Target, integration host factor, actinobacterial type, from Corynebacterium (possibly one domain of it): MALPTLTPGQRKAALDAAHATRTARAQIKRNLKAGTLDPAQVLCSRGDKNIGGITVVQFIAALPRYGRARAKNICTELGIDPGKHLRALGDIQAFRLAHRITPTNKEN

Starting nanobody (VHH), numbered sequentially along the chain: QVQLVESGGALVQPGGSLRLSCAASGFISSGSLIRWYRQAPGKEREWVAGMLYKPNSTSYEDSVKGRFTISRDDARNTVYLQMNSLKPEDTAVYYCNVVNNRSYWGQGTQVTVSS

Computed backbone of the complex, before any changes:
Amino acid sequence: MALPTLTPGQRKAALDAAHATRTARAQIKRNLKAGTLDPAQVLCSRGDKNIGGITVVQFIAALPRYGRARAKNICTELGIDPGKHLRALGDIQAFRLAHRITPTNKEN
Amino acid sequence: QVQLVESGGALVQPGGSLRLSCAASGFISSGSLIRWYRQAPGKEREWVAGMLYKPNSTSYEDSVKGRFTISRDDARNTVYLQMNSLKPEDTAVYYCNVVNNRSYWGQGTQVTVSS
């Protein structure tokens, strides 16, 4: 079933919103990579429209020293679909992910 | 900067209960990861219990599930670990860990479960 036809103004607004969302998510990922945005904070805010649309594999792969391969391995370890959106994580899954990606401080 | 001080560790008999406290000297923000670890002599530090703080999500290592409860008292800026039905295998130094922008650790409190 096709979506209802949008007016030209509605289509432009939708495109602008999509661009804004893409830009916001790119910035979130950059901040995670730089270590300036706390991963636990992101997981606790997974209901936010910009954060919630990021997939679990994208989230992990954005972290310092994590690549896509390591991110997929972590998803397998935790039993989480790598394509699952952050907003779809349950509370226990969110904790397990936060715990797994946060070092158990062996050395400072 | 957050400083953490654990307390409440003691010598108790098997089956006893203890409540460990982790007093924080600084603000623990929403979105923090809070964890309890323990380390027995000659062993590696192991995770025991944890929570994401607000919205709260808790999880426990299998051997303590149903016996230990992690919680937080916002008014006292303190994290607790309630330990019930203690066993000799629970003997360890217990450490509090709080992570938000940085990882903070306390110096630990000794729990000894022995007849």
């Amino acid at each position: 079933m096709a979506l209802p036809t949008l007016t030209p103004g509605q289509r432009k607004a939708a495109l602008d919103a999509a661009h804004a969302t893409r830009t916001a998510r790119a910035q979130i990922k950059r901040n995670l990579k730089a270590g300036t945005l706390d991963p636990a904070q992101v997981l606790c805010s997974r209901g936010d429209k910009n954060i919630g649309g990021i997939t679990v594999v994208q989230f992990i792969a954005a972290l310092p020293r994590y690549g896509r391969a390591r991110a997929k391995n972590i998803c397998t370890e935790l039993g989480i679909d790598p394509g699952k959106h952050l907003r779809a994580l349950g509370d226990i899954q969110a904790f397990r992910l936060a715990h797994r990606i946060t070092p158990t401080n062996k050395e400072n | 900067q957050v400083q953490l001080v654990e307390s409440g560790g003691a010598l108790v008999q098997p089956g006893g209960s203890l409540r460990l406290s982790c007093a924080a000297s600084g603000f623990i923000s929403s979105g923090s990861l809070i964890r309890w670890y323990r380390q027995a002599p000659g062993k590696e530090r192991e995770w025991v219990a944890g929570m994401l703080y607000k919205p709260n999500s808790t999880s426990y290592e299998d051997s303590v599930k149903g016996r230990f409860t992690i919680s937080r008292d916002d008014a006292r800026n303190t994290v607790y670990l309630q330990m019930n039905s203690l066993k000799p295998e629970d003997t360890a130094v217990y450490y509090c860990n709080v992570v938000n922008n940085r990882s903070y650790w306390g110096q630990g409190t000794q729990v000894t479960v022995s007849s």

Every structure and every effect on binding described here is computed from models, not measured, and should be read as a prediction.

The first variant carries L52G, in CDR2. In the starting nanobody, L52 packs against C44, A94, F95 and A98 on the target's helices. With glycine there, the variant is less likely to bind, by the model. The nanobody settles in a different pose, with G52 only loosely near the target's D38, A40 and Q41. Glycine has no side chain to fill a hydrophobic contact, which probably accounts for much of the loss. The starting nanobody remains the working design.

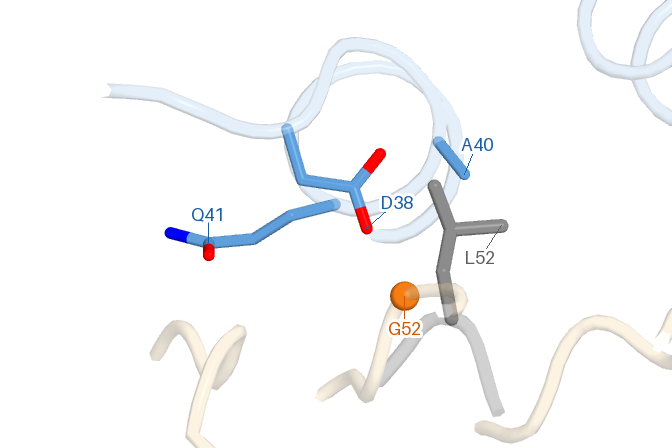
Close-up of L52G with the old binder laid onto the new pose, near D38, A40 and Q41 of the target; the old side chain is gray, the new one orange and the target's residues blue. Here and below, any dashes link polar atoms that lie close in one sampled model; the text counts only contacts that most of the models share.

R35S changes a CDR1 arginine with several jobs: its side chain hydrogen-bonds to the target's H99 and to the backbone of T102 and P103, and it also packs on H99 and T102. Predicted affinity decreases sharply. The model finds no placement it can trust, so no new contacts can be read. Serine is polar but much shorter and uncharged, so it likely cannot cover what the arginine does. The working design is unchanged.

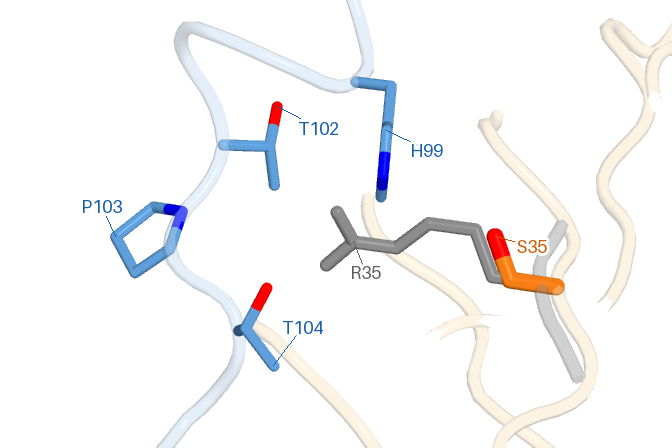
Close-up of R35S, the variant laid onto the earlier design's pose, with H99, T102, P103 and T104 of the target.

The next variant pairs R35Y with S57G. R35 has the contacts just described; S57, in CDR2, packs on the target's D91 and hydrogen-bonds to its backbone through its side chain. Together the edits are expected to reduce affinity greatly, and again the pose is too uncertain to interpret. Tyrosine brings bulk and an aromatic ring but no positive charge, while glycine removes the serine's hydroxyl. The pair cannot show which change matters more. Neither is kept.

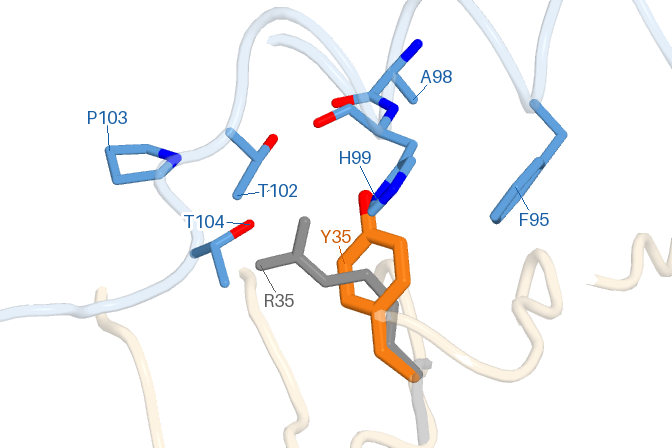
Close-up of R35Y, the variant laid onto the earlier design's pose, with F95, A98, H99, T102, P103 and T104 of the target.

L33I is a small edit in CDR1, where L33 packs on the target's F95, A98 and T102. It comes out far behind the working design in the prediction, without a dependable pose. Isoleucine is about as hydrophobic as leucine but branches closer to the backbone, so side-chain shape may matter here. With no reliable contacts to compare, that remains a guess, and L33 stays.

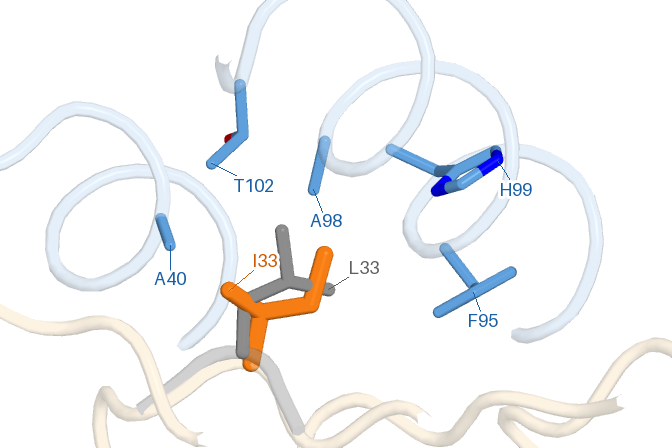
Close-up of L33I with A40, F95, A98, H99 and T102 of the target.

S103Q is in CDR3, at a serine with no steady contact to the target. Predicted binding is stronger, and the edit is carried forward. The binder's Q103 side chain now hydrogen-bonds to the backbone of the target's P103 and packs on T104 and N105. R35 gives up its own hydrogen bond to the P103 backbone, but keeps its other contacts. The likely gain is reach: glutamine is longer than serine and still polar, which suits this loop.

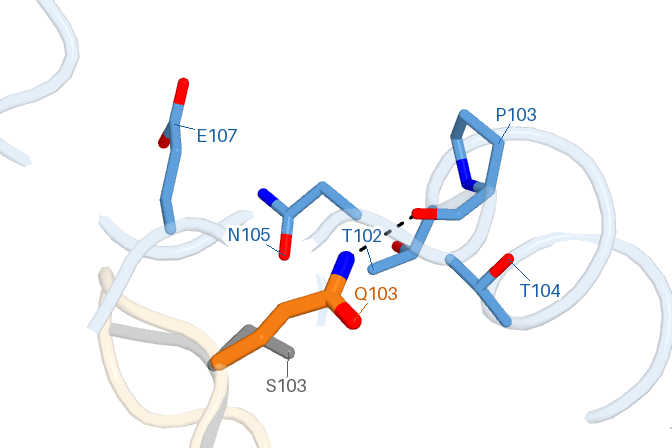
Close-up of S103Q with T102, P103, T104, N105 and E107 of the target.

With Q103 in the working design, S59N tests a CDR2 serine that packs on the target's F95. The model expects essentially no change in affinity. N59 packs on F95 as well, and no other contact shifts. One small polar residue seems to serve as well as the other, so the working design keeps S59.

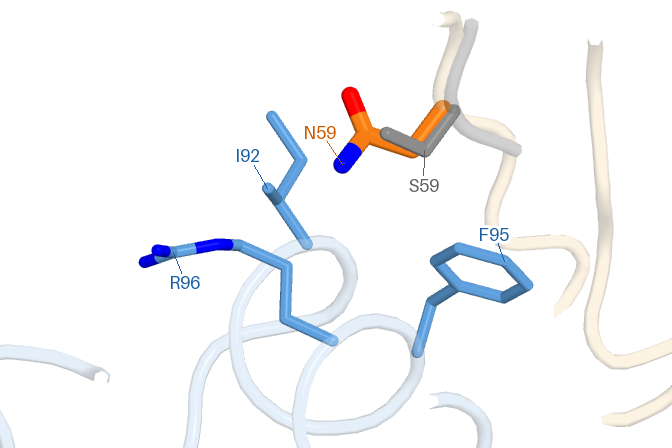
Close-up of S59N with I92, F95 and R96 of the target.

L33E and S57Y are introduced together. L33 sits on the target's F95, A98 and T102, and S57 on D91. The double variant is much less likely to bind, by the model. E33 forms a salt bridge with the target's R46 and Y57 packs on Q41, but the nanobody shifts. G31 loses its backbone hydrogen bond to Q41, and R35 loses both its hydrogen bond to H99 and its packing there. A new salt bridge evidently does not make up for the rest. Placing a charge where leucine met a largely hydrophobic surface may contribute, though the effects of the two edits cannot be separated. The working design stands.

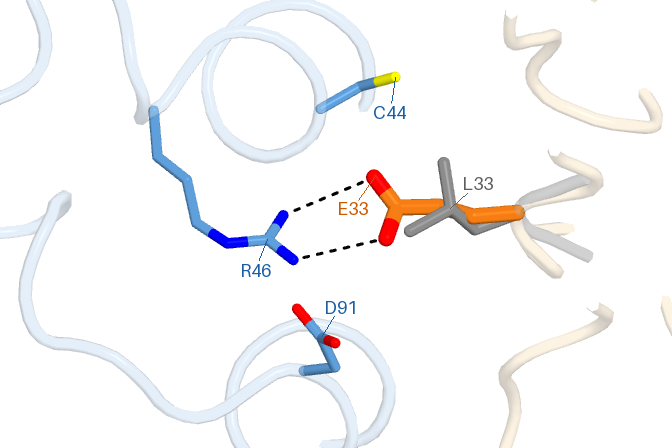
Close-up of L33E with the old binder laid onto the new pose, showing C44, R46 and D91 of the target.

S57V takes position 57 alone, replacing the serine that packs on the target's D91 and hydrogen-bonds to its backbone. Predicted affinity barely moves. V57 packs on D91 and I92, while Q103 no longer packs on N105. Added hydrophobic contact may offset the lost hydrogen bond. The edit is not carried forward.

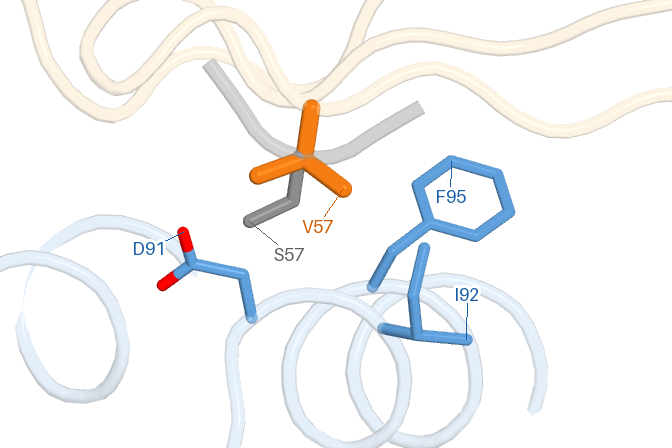
Close-up of S57V with D91, I92 and F95 of the target.

R35T returns to the arginine, which in the working design hydrogen-bonds to the target's H99 and to the backbone of T102, and packs on H99. The edit is expected to reduce affinity by a wide margin. T35 is only loosely near F95, and the pose shifts: L33 moves onto A40 and C44 and off T102, Y37 trades T104 for H99, and G31 loses its backbone hydrogen bond to Q41. Like serine, threonine is short and uncharged, so it probably cannot replace the arginine's contacts. R35 stays.

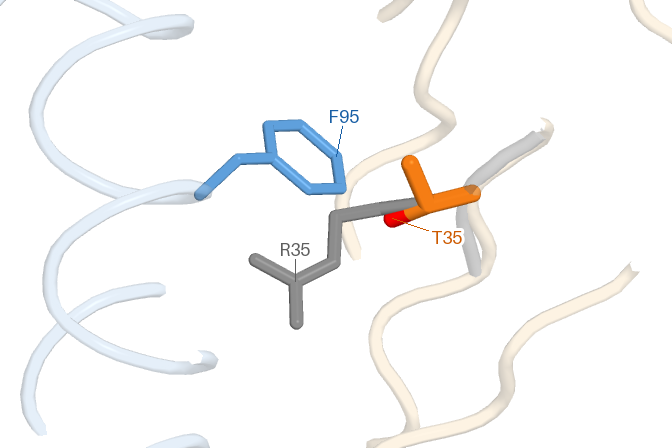
Close-up of R35T with the old binder laid onto the new pose, near F95 of the target.

Four edits arrive at once in R35Y + L52Y + P55E + Y104Q. R35 keeps the role just described, L52 packs on the target's C44, A94 and F95, P55 packs on C44, and Y104 has no steady contact. The combination falls far behind in the prediction, with no pose firm enough to read. It disturbs a charged anchor and a hydrophobic one together, so the loss cannot be assigned to any single edit. None is adopted.

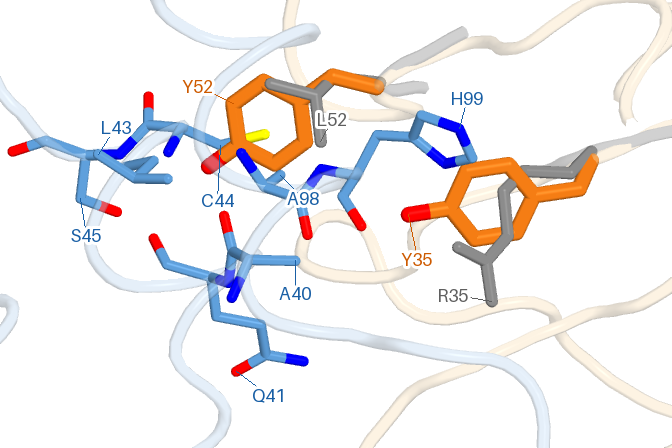
Close-up of R35Y and L52Y, the variant laid onto the earlier design's pose, with A40, Q41, L43, C44, S45, A98 and H99 of the target.

S29M + S57L joins a CDR1 serine that makes no steady contact with the one that packs on the target's D91 and hydrogen-bonds to its backbone. Predicted binding is weaker. M29 still finds no steady contact, and L57 packs on D91 without the hydrogen bond. In CDR3, N101 also loses its backbone hydrogen bond to D38. Lost polar contacts may explain the drop, but the edits are not separated. The working design keeps both serines.

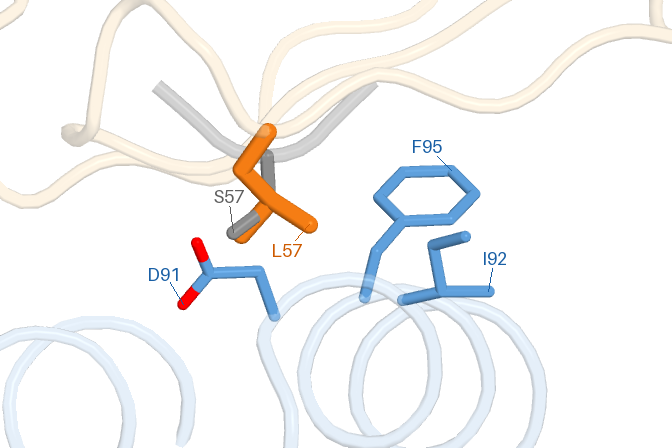
Close-up of S57L with D91, I92 and F95 of the target.

L52F puts an aromatic ring where L52 packs on the target's C44, A94 and F95. The variant comes out far behind the working design, by the model. Yet F52 touches more of the target than leucine does, packing on A40, C44, A94, F95 and A98. The one listed loss is G31's backbone hydrogen bond to Q41. These contacts do not explain so large a drop; the larger, more rigid side chain may simply fit poorly. L52 is retained.

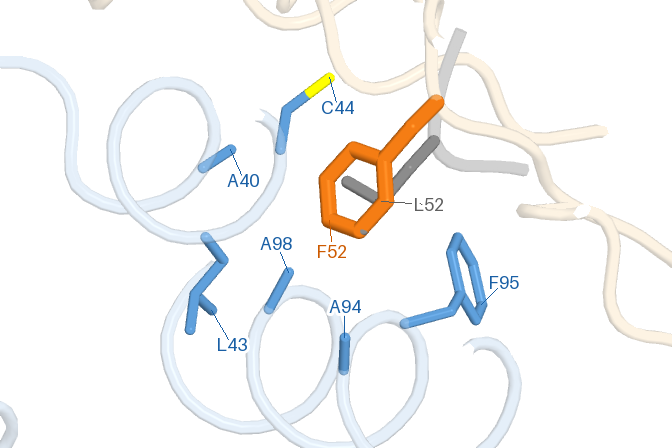
Close-up of L52F with A40, L43, C44, A94, F95 and A98 of the target.

P55S + T58G changes two CDR2 residues: P55, which packs on the target's C44, and T58, which lies only loosely near I92. This pair is expected to enhance affinity, and both edits enter the working design. S55 leaves C44 and packs on D91, G58 stays loosely near I92, and L52 adds packing on L43. N56 gains a backbone hydrogen bond to D91, while S57 stops packing there. Losing the rigid proline and adding a glycine may let the loop settle better, but the credit belongs to the pair.

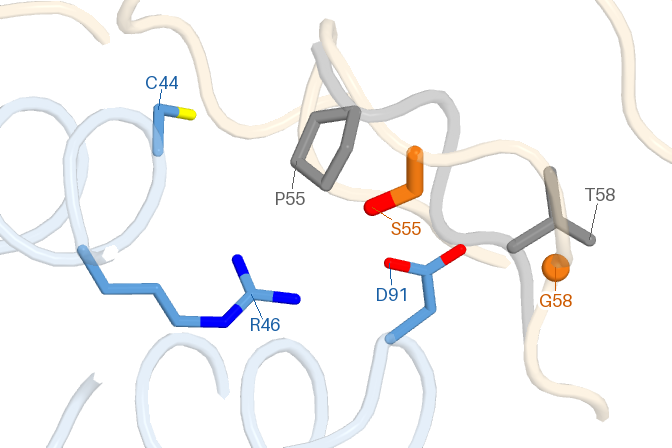
Close-up of P55S and T58G with C44, R46 and D91 of the target.

G50S + Q103D combines a CDR2 glycine loosely near the target's F95 with the CDR3 glutamine, whose side chain now hydrogen-bonds to the backbone of P103 and N105 and packs on T104 and N105. Predicted affinity drops steeply, and the model commits to no clear pose. Aspartate is shorter than glutamine and negatively charged, so it may not reach the loop in the same way. The serine at 50 could equally be at fault. Both original residues stay.

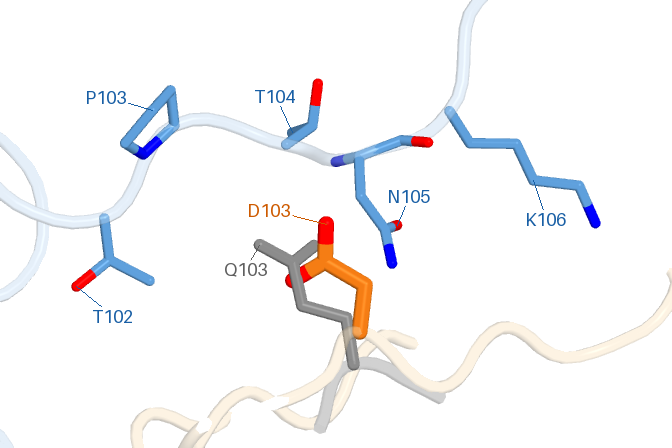
Close-up of Q103D, the variant laid onto the earlier design's pose, with T102, P103, T104, N105 and K106 of the target.

I28T + S29L + Y53W + N100K spreads four edits over all three CDRs. I28 and S29 make no steady contact, Y53 is loosely near the target's C44, and N100 is loosely near D38. The set comes out ahead in the prediction, and all four edits are carried forward. The edited positions themselves make no firm new contacts. L52 regains packing on A98, while G31 loses its backbone hydrogen bond to Q41. A positive K100 near the negative D38 could help through charge, but the contacts do not settle the cause.

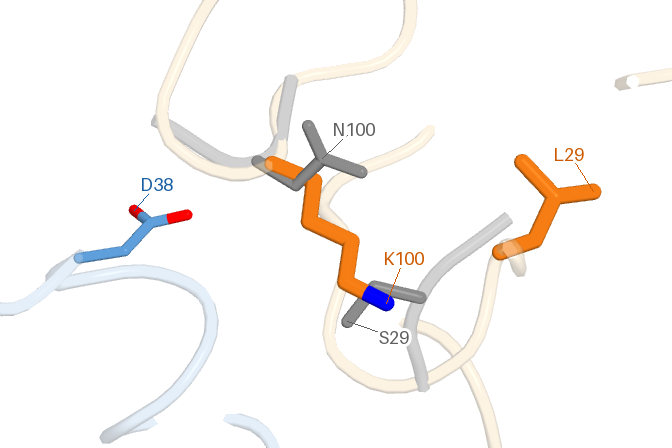
Close-up of N100K and S29L with D38 of the target.

S32W replaces a small CDR1 serine that sits loosely near the target's A40 and C44. The variant is less likely to bind, by the model. W32 is loosely near C44 alone, so the large aromatic ring gains no firm contact. Its bulk may be hard to accommodate, though nothing else in the contacts accounts for the loss. S32 stays.

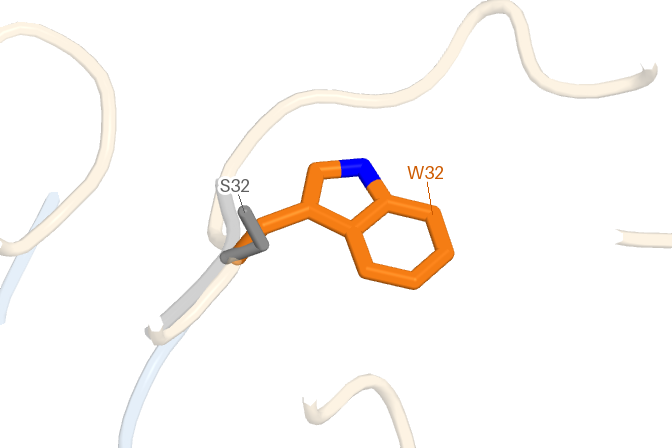
Close-up of S32W, with no target residue close enough to be drawn.

S59L + Q103T alters the CDR2 serine on the target's F95 and the CDR3 glutamine on its P103–N105 loop. Predicted binding is weaker. L59 packs more widely, on I92, F95 and R96, but T103 loses the glutamine's contacts and keeps only a backbone hydrogen bond to N108. Y37 gains a hydrogen bond to T104, and W105 loses one to N105. Threonine's shorter side chain is a plausible reason, although the leucine may share the blame. Neither edit is kept.

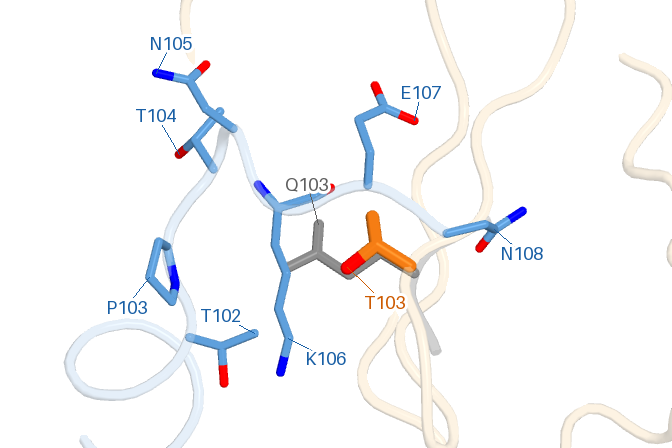
Close-up of Q103T with T102, P103, T104, N105, K106, E107 and N108 of the target.

The best design overall is therefore the working design with S103Q, P55S + T58G and I28T + S29L + Y53W + N100K. Its predicted affinity is far higher than that of the starting nanobody, and its modeled interface is confident.

Final nanobody: QVQLVESGGALVQPGGSLRLSCAASGFTLSGSLIRWYRQAPGKEREWVAGMLWKSNSGSYEDSVKGRFTISRDDARNTVYLQMNSLKPEDTAVYYCNVVKNRQYWGQGTQVTVSS

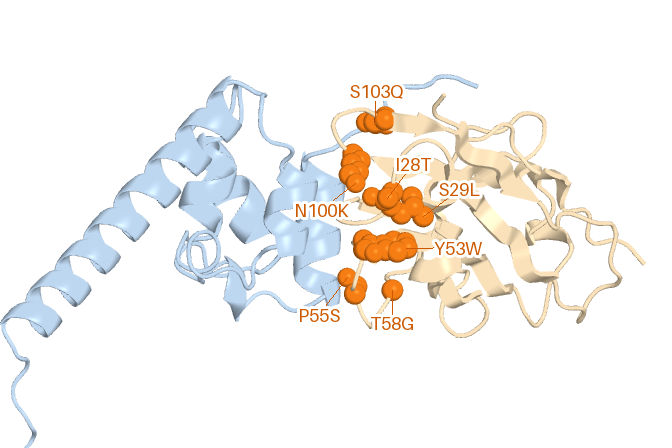
The whole final complex, with the target in pale blue, the binder in pale orange and the side chains that differ from the start as orange spheres.

For this target, the predictions favor a hydrophobic center flanked by polar contacts. L33 and L52 cover the helix surface around L43, C44, A94, F95 and A98, and leucine itself seems to matter: isoleucine at 33, and glycine or phenylalanine at 52, all fare worse alone. Beside them, R35 reaches H99 and the T102 backbone. Serine and threonine each fail there alone, and tyrosine fails in both combinations that include it, so a long, positively charged side chain looks best.

At 103, a long, neutral, polar side chain suits the loop from P103 to N105. Glutamine helps by itself, while aspartate and threonine appear only in weaker pairs, so the case against them is less certain. Around D91, CDR2 is more forgiving: position 57 tolerates valine, and small residues at 55 and 58 help as a pair. Position 59 accepts serine or asparagine equally.

The predictions advise against short replacements for R35, changes to either leucine, and a bulky aromatic at 32. They also caution against judging by contacts alone, since L52F touches more of the target and still ranks far lower.